The target was a phasin domain-containing protein from Alphaproteobacteria.

Target sequence: MADPIYQVPNEVRDFAEKSVEQARKAFEGFAGAAHKALHSSSDLPLVPSEAKDMGAKAFSYAEANVNAAFDLAQKLVHAKDPQEVFQLQSEFVKTQLNSIQEQTKELGAAFQRVTTKKT

Starting minibinder sequence: KKKLKEIYKSAVSTLNKAADNFMNQFKFFSGSNDPEVEKKKKEFEKALRVLEERIEEIVEEIEEED

Co-folded model of the target and the binder:
């Protein structure tokens, strides 16, 4: 039972877990305020344009990527043995590579629609 | 051992990059500084810095055995 990560004091681990929760909650507050500011600022003719669709996608992907990073951090601070840490990292890399590829394809298509649409 | 420390540090770097990207996306599309958003942004940045310190404590507590 003498794994290197097992020797991390529970108090240090608990502080890290609480800090992940605090940062996630602070992000939720920030993201919520950002969504309200963007939503109530419907004075610009981004409605019904391809630019609004691209912006919504980009913002949504950026938010999802922060949440994925928080999910990894939460799991890592809770991990109790090296194999779990390596597995969590491997799964994150695989999942995030797929997500970034999809996001890039979606944003690329949205950007092409914006740039090919002229008044 | 050293790989474990790198994974924890990588997670912090990933979170920081994702957070920066989110803030840049909002700034690009908003064009203005909403006081409530700026307040929440500051609170998030502070909480993120605290989290970074707590993860660094974990990294320092990971023992290296030859």
């Amino acid at each position: 039972m003498a794994d290197p990560i097992y020797q991390v004091p529970n108090e240090v681990r608990d502080f890290a877990e609480k800090s992940v929760e605090q940062a996630r909650k602070a992000f939720e507050g920030f993201a919520g305020a950002a969504h309200k500011a963007l939503h109530s600022s419907s004075d610009l003719p981004l409605v019904p344009s391809e630019a609004k669709d691209m912006g919504a996608k980009a913002f949504s992907y950026a938010e999802a990527n922060v949440n994925a990073a928080f999910d990894l951090a939460q799991k890592l601070v809770h991990a109790k043995d090296p194999q779990e840490v390596f597995q969590l990292q491997s799964e994150f890399v695989k999942t995030q590579l797929n997500s970034i590829q999809e996001q890039t394809k979606e944003l690329g298509a949205a950007f092409q629609r914006v740039t090919t649409k002229k008044t | 051992k050293k790989k474990l420390k790198e994974i924890y540090k990588s997670a912090v770097s990933t979170l920081n990059k994702a957070a920066d990207n989110f803030m840049n996306q909002f700034k690009f599309f908003s064009g203005s500084n909403d006081p409530e958003v700026e307040k929440k942004k500051k609170e998030f940045e502070k909480a993120l810095r605290v989290l970074e310190e707590r993860i660094e404590e974990i990294v320092e507590e990971i023992e290296e055995e030859d």

All structures and binding changes described here were computed rather than measured.

## Mutant 1

Binder Leu4, which touched target Pro82, Val85 and Phe86, was mutated to Lys, alongside Ala11 to Leu and Glu65 to Lys. Introducing these mutations lowered predicted affinity. Leu11 traded target Leu72 for Ala69 and Ala73, while Lys4 found no stable partner, probably because a charge suits that nonpolar patch poorly. Only improvements were carried forward, so the starting design remained the parent.

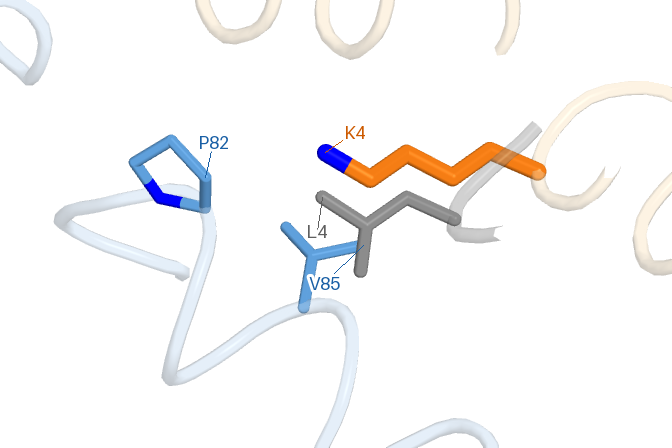
Leu4 to Lys near target Pro82 and Val85 (blue), with the old side chain (gray) overlaid on the new (orange). Here and below, any dashes link polar atoms that lie close in one sampled model; the discussion ignores those that don't recur across predictions.

## Mutant 2

Leu15 to Val and Leu51 to Met accompanied Asp66 to Asn, outside the interface. Leu15 had contacted target Ala69 and Phe70, and Leu51 target Ser19, Val20 and Ala23. The mutations rendered the binder more potent in the model, and it became the parent. Both interface positions kept their partners, and Met51 also reached target Phe70, suggesting a benefit from its longer, flexible chain.

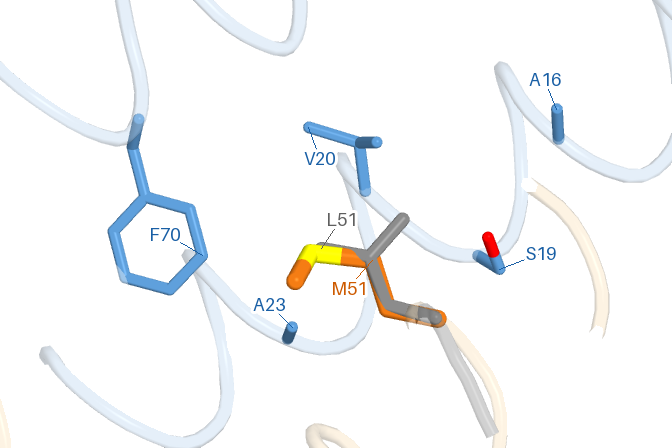
Leu51 to Met beside target Ala16, Ser19, Val20, Ala23 and Phe70.

## Mutant 3

Phe22 to Leu was combined with Leu4 to Val and Arg54 to Gly. Phe22 had sat among target Phe27, Phe30, Ala31, Phe59, Ala62 and Glu63. Predicted binding seemed unchanged. Leu22 exchanged target Ala31 for Val66, Val4 kept leucine's partners, and Gly54 largely withdrew from target Phe15, Ala16 and Ser19. Smaller hydrophobic residues apparently sufficed at binder positions 4 and 22.

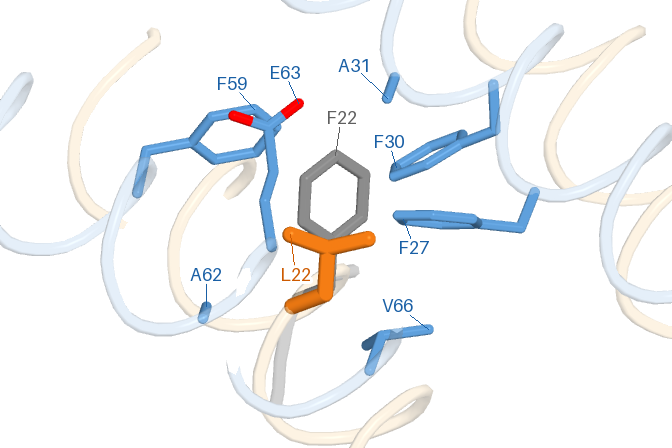
Phe22 to Leu among target Phe27, Phe30, Phe59 and Val66.

## Mutant 4

Leu4 to Met, facing target Pro82, Val85 and Phe86, joined Ile62 to Phe and Glu65 to Asp, at positions lacking stable contacts. The combination was computed to be unfavorable. Met4 retained all three partners and Phe62 gained target Val8, so the contacts did not explain the decline.

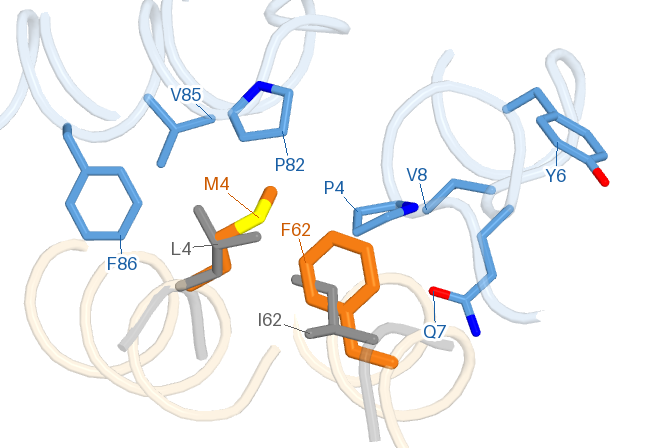
Leu4 to Met and Ile62 to Phe, with target Val8, Pro82, Val85 and Phe86.

## Mutant 5

Phe22 to Met, within the target's phenylalanine cluster, was paired with Ala47 to Val, against target Ala23. The pair was predicted to destabilize binding strongly. Met22 lost target Phe59, which leucine had retained, and Val47 added target Gln22 and Ala26, while binder Phe44 lost target Phe30. Either poorer filling of the cluster or crowding by valine could have been responsible.

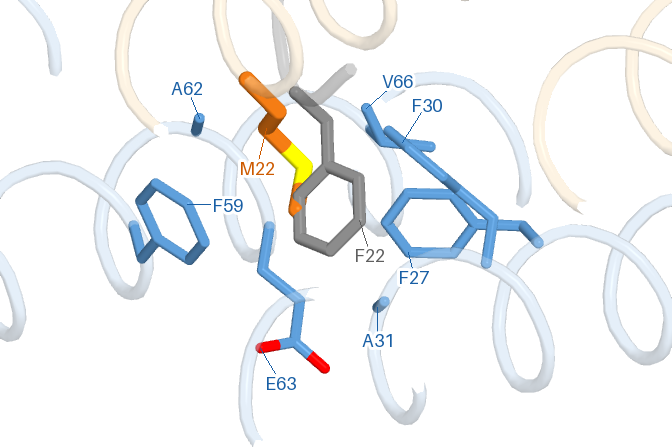
Phe22 to Met among target Phe27, Phe30 and Phe59.

## Mutant 6

This mutant carried Val15 to Trp, Glu36 to Ile and Phe44 to Ile. Val15 and Phe44 had both touched target Phe70, while Glu36 grazed target Ala33. Introducing the three sharply lowered modelled affinity. Neither Trp15 nor Ile44 reached Phe70, and binder Tyr8 lost its hydrogen bond to the backbone of target Leu76. The bulky tryptophan may have displaced the binder's first helix.

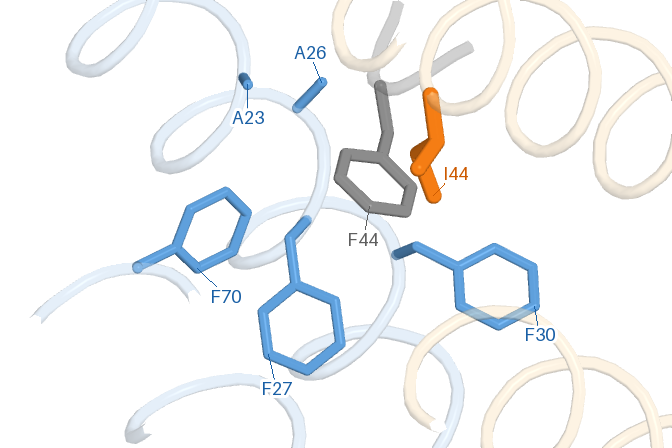
Phe44 to Ile beside target Ala26, Phe27, Phe30 and Phe70.

## Mutant 7

Phe26 to Tyr altered a ring lying against target Ala34, Ala37, Leu38 and Phe59, and Ile55 to Thr a neighbor of target Val77. Together they left the binder with weaker predicted binding. Tyr26 lost target Ala37, and Thr55 lost Val77. Both placed hydroxyls near nonpolar surfaces, which probably offered little to replace the surrounding water.

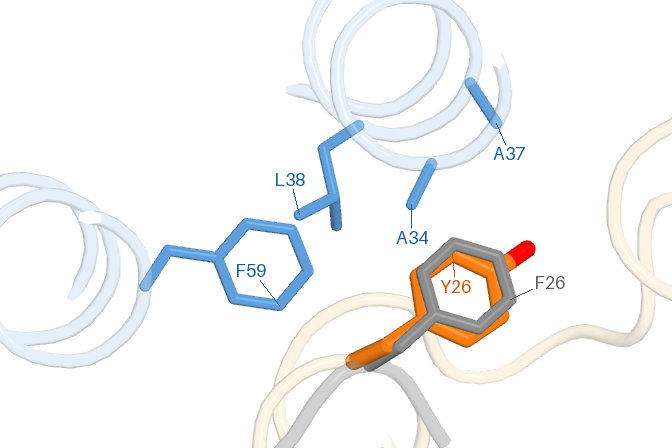
Phe26 to Tyr beside target Ala34, Ala37, Leu38 and Phe59.

## Mutant 8

Tyr8 to Glu came with Phe44 to Tyr and Met51 to Leu. Tyr8 had engaged target Leu76 and Val85, while the other two shared target Phe70. In the model, these mutations appeared to hurt binding severely. Tyr44 kept its partners and Leu51 lost target Ala23, but Glu8 gave up both packing and the hydrogen bond, making it the likeliest cause.

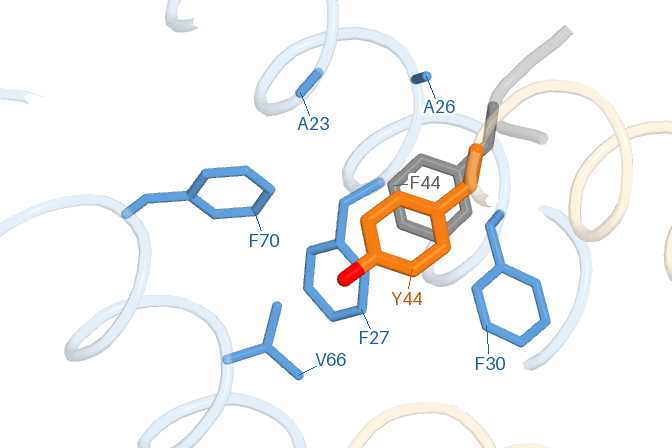
Phe44 to Tyr among target Ala26, Phe27, Phe30 and Phe70.

## Mutant 9

Phe26 to Gly and Lys40 to Gly removed side chains that covered, respectively, the patch around target Leu38 and target Gly29, Phe30 and Ala33. The predicted effect was highly unfavorable. Gly26 held no stable contact, and Gly40 only brushed the target. Lost packing and glycine's tendency to loosen helices probably both contributed.

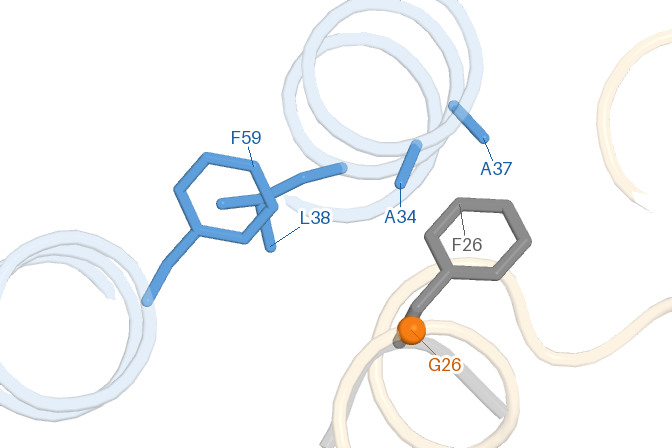
Phe26 to Gly opposite target Ala34, Ala37, Leu38 and Phe59.

## Mutant 10

Gln25 to Ile changed a residue skimming target Ala58, Phe59 and Ala62, and Arg54 to Met one resting on target Phe15, Ala16 and Ser19. The computed verdict was neutral, although Ile25 settled against Ala58 and Phe59. Met54 kept arginine's partners, suggesting that a positive charge was unnecessary there.

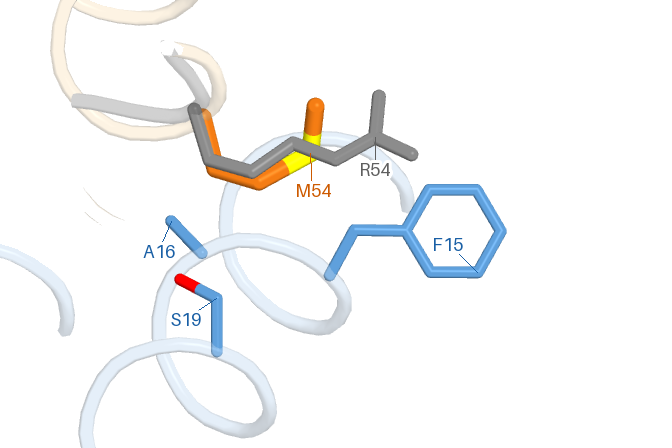
Arg54 to Met beside target Phe15, Ala16 and Ser19.

## Mutant 11

Ile7 to Val was paired with Phe29 to Leu. Ile7 had contacted target Leu76, Val85, Phe86 and Gln89, and Phe29 only target Gly55. Introducing both raised predicted affinity, and this mutant became the parent. Val7 preserved its contacts, Leu29 added target Leu38 and Phe59, and binder Gln25 engaged target Phe59 and Ala62. Leucine may have fitted better than the rigid ring, although neither mutation was tested alone.

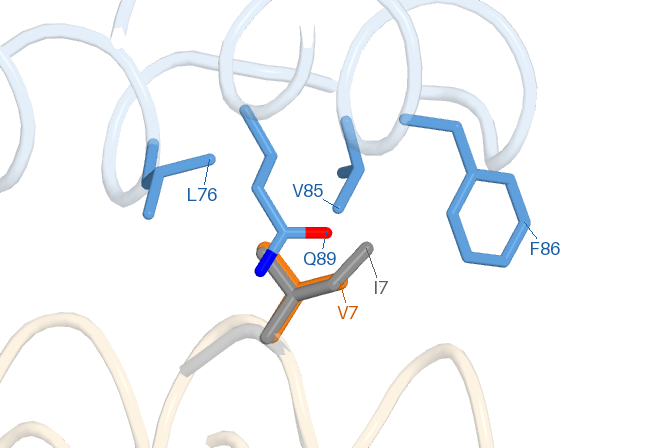
Ile7 to Val among target Leu76, Val85, Phe86 and Gln89.

## Mutant 12

Leu4 to Val, by target Pro82, and Lys40 to Arg, by target Phe30, accompanied Lys17 to Thr, outside the interface. They rendered the binder neither more nor less potent in the prediction. Val4 added target Tyr6, and Arg40 reproduced lysine's contacts, as might be expected of another long, basic side chain.

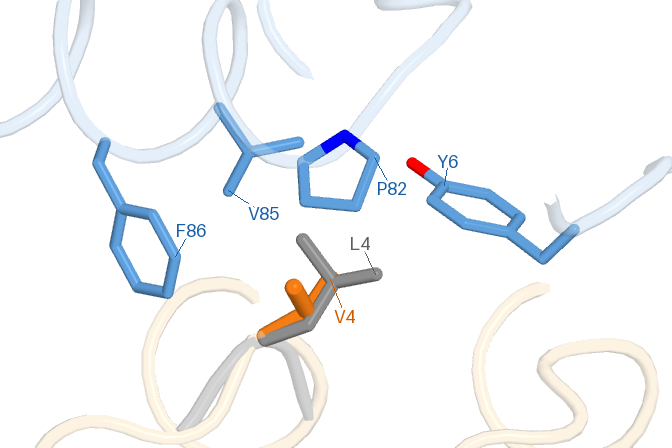
Leu4 to Val beside target Tyr6, Pro82, Val85 and Phe86.

## Mutant 13

Leu4 to Val was next paired with Ser10 to Leu, where serine had grazed target Gln89. This seemed to impair modelled binding. Val4 again added target Tyr6, Leu10 remained marginal, and binder Gln25 lost target Ala62. Since Val4 had twice been tolerated, suspicion fell on Leu10, though its contacts offered no explanation.

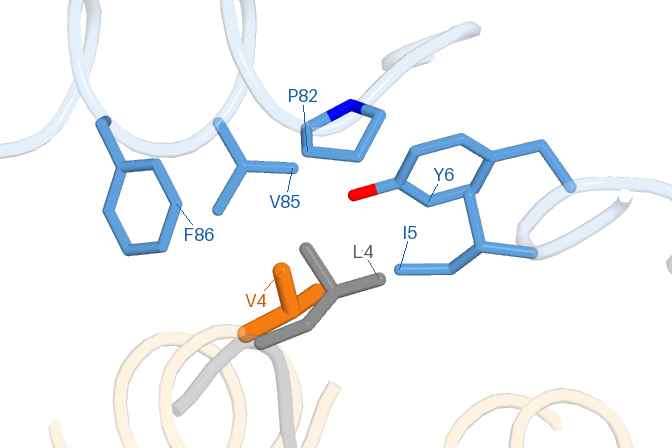
Leu4 to Val with target Ile5, Tyr6, Pro82, Val85 and Phe86.

## Mutant 14

Tyr8 to Glu replaced the hydrogen-bond donor to target Leu76, and Val50 to Thr changed a residue scarcely reaching target Ser19. The computed effect was strongly unfavorable. Glu8 again disengaged, and binder Val7 lost target Leu76 and Val85. Two large declines now shared this mutation, suggesting that tyrosine anchored the region. A charged glutamate cannot donate a hydrogen bond to a backbone carbonyl.

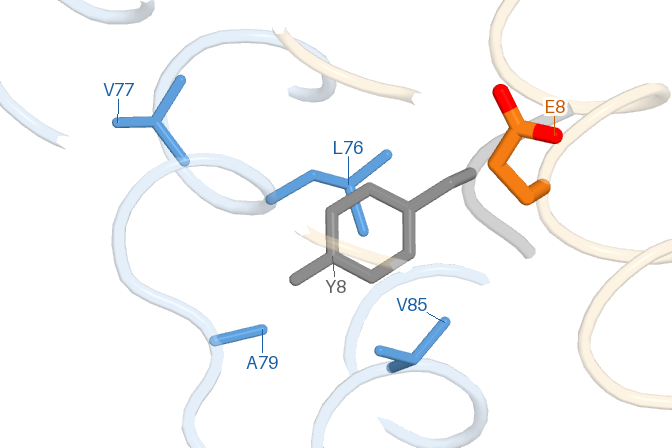
Tyr8 to Glu near target Leu76, Val77, Ala79 and Val85.

## Mutant 15

Val7 to Phe, facing target Leu76, Val85, Phe86 and Gln89, accompanied Lys1 to Ser at the free terminus. The pair was predicted to be neutral for binding. Phe7 kept every partner except Leu76, and binder Lys3 lost target Phe86, so the extra bulk apparently brought no advantage.

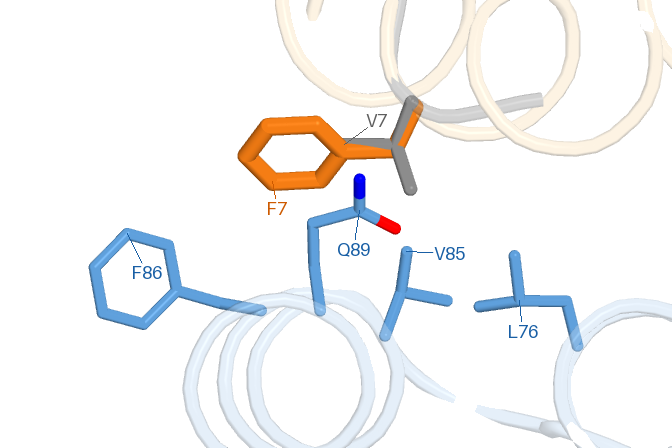
Val7 to Phe among target Leu76, Val85, Phe86 and Gln89.

## Mutant 16

Val7 to Phe, at the same site, was then combined with Glu65 to Asn, where glutamate had no stable partner. Introducing these lowered expected affinity. Phe7 behaved as before, and Asn65 gained target Gln7. Comparison with the previous mutant tentatively implicated binder position 65, but the contacts did not show why.

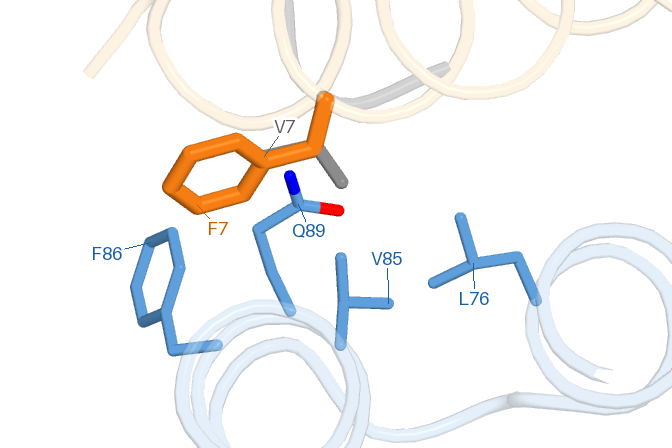
Val7 to Phe beside target Leu76, Val85, Phe86 and Gln89.

## Mutant 17

Phe22 to Leu, in the target's aromatic cluster, joined Asp34 to Asn, against target Ala37, and Val59 to Ala, outside the interface. They left predicted potency about the same. Leu22 lost target Ala31, Asn34 loosened its contact, and binder Phe26 lost target Phe59. Leu22 still touched all three target phenylalanines, which perhaps preserved the fit.

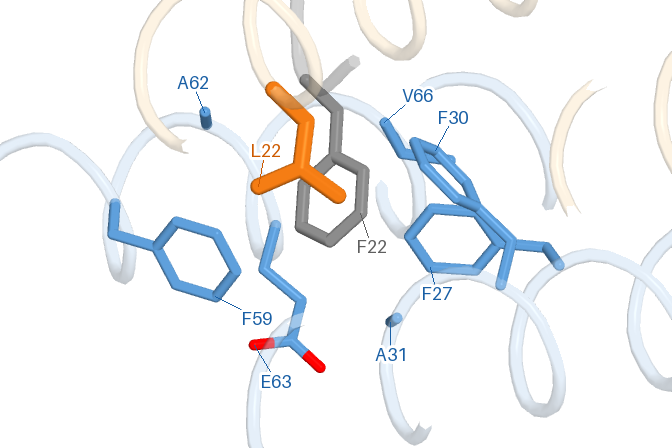
Phe22 to Leu among target Phe27, Phe30, Ala31 and Phe59.

## The resulting design

Mutant 11 was the best design overall, with better predicted binding than the start. It carried Ile7 to Val, Leu15 to Val, Phe29 to Leu, Leu51 to Met and Asp66 to Asn.

Final sequence: KKKLKEVYKSAVSTVNKAADNFMNQFKFLSGSNDPEVEKKKKEFEKALRVMEERIEEIVEEIEEEN

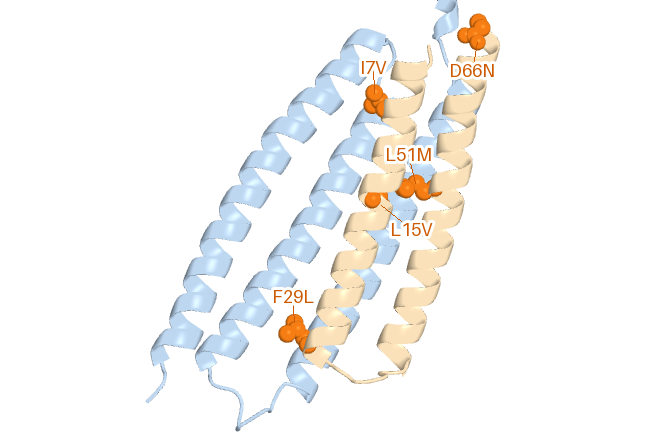
The final complex, with the target pale blue, the binder pale orange and the mutated side chains as orange spheres.

The predictions favored two helices presenting a closely fitted hydrophobic face, although each position's role was inferred from combined mutations. On the binder's first helix, the apparent anchors were Tyr8, hydrogen-bonded to the backbone of target Leu76; Phe or Leu at position 22, among target Phe27, Phe30 and Phe59; and Phe26, against target Leu38. Aliphatic residues suited the surrounding binder positions: Leu or Val at 4, Val at 7 and 15, and Leu at 29. On the second helix, the model favored Phe44 and Met51, both reaching target Phe70, with a small Ala47 and a nonpolar Ile55, whereas position 54 was permissive.

The disfavored combinations included charge at binder positions 4 or 8, glycine at 26 and 40, hydroxyls at 26 and 55, Met at 22, added bulk at 10, 15 or 47, and replacement of Phe44 or Glu65. Predicted binding appeared to depend more on matching each nonpolar patch in size and shape than on adding hydrophobic bulk.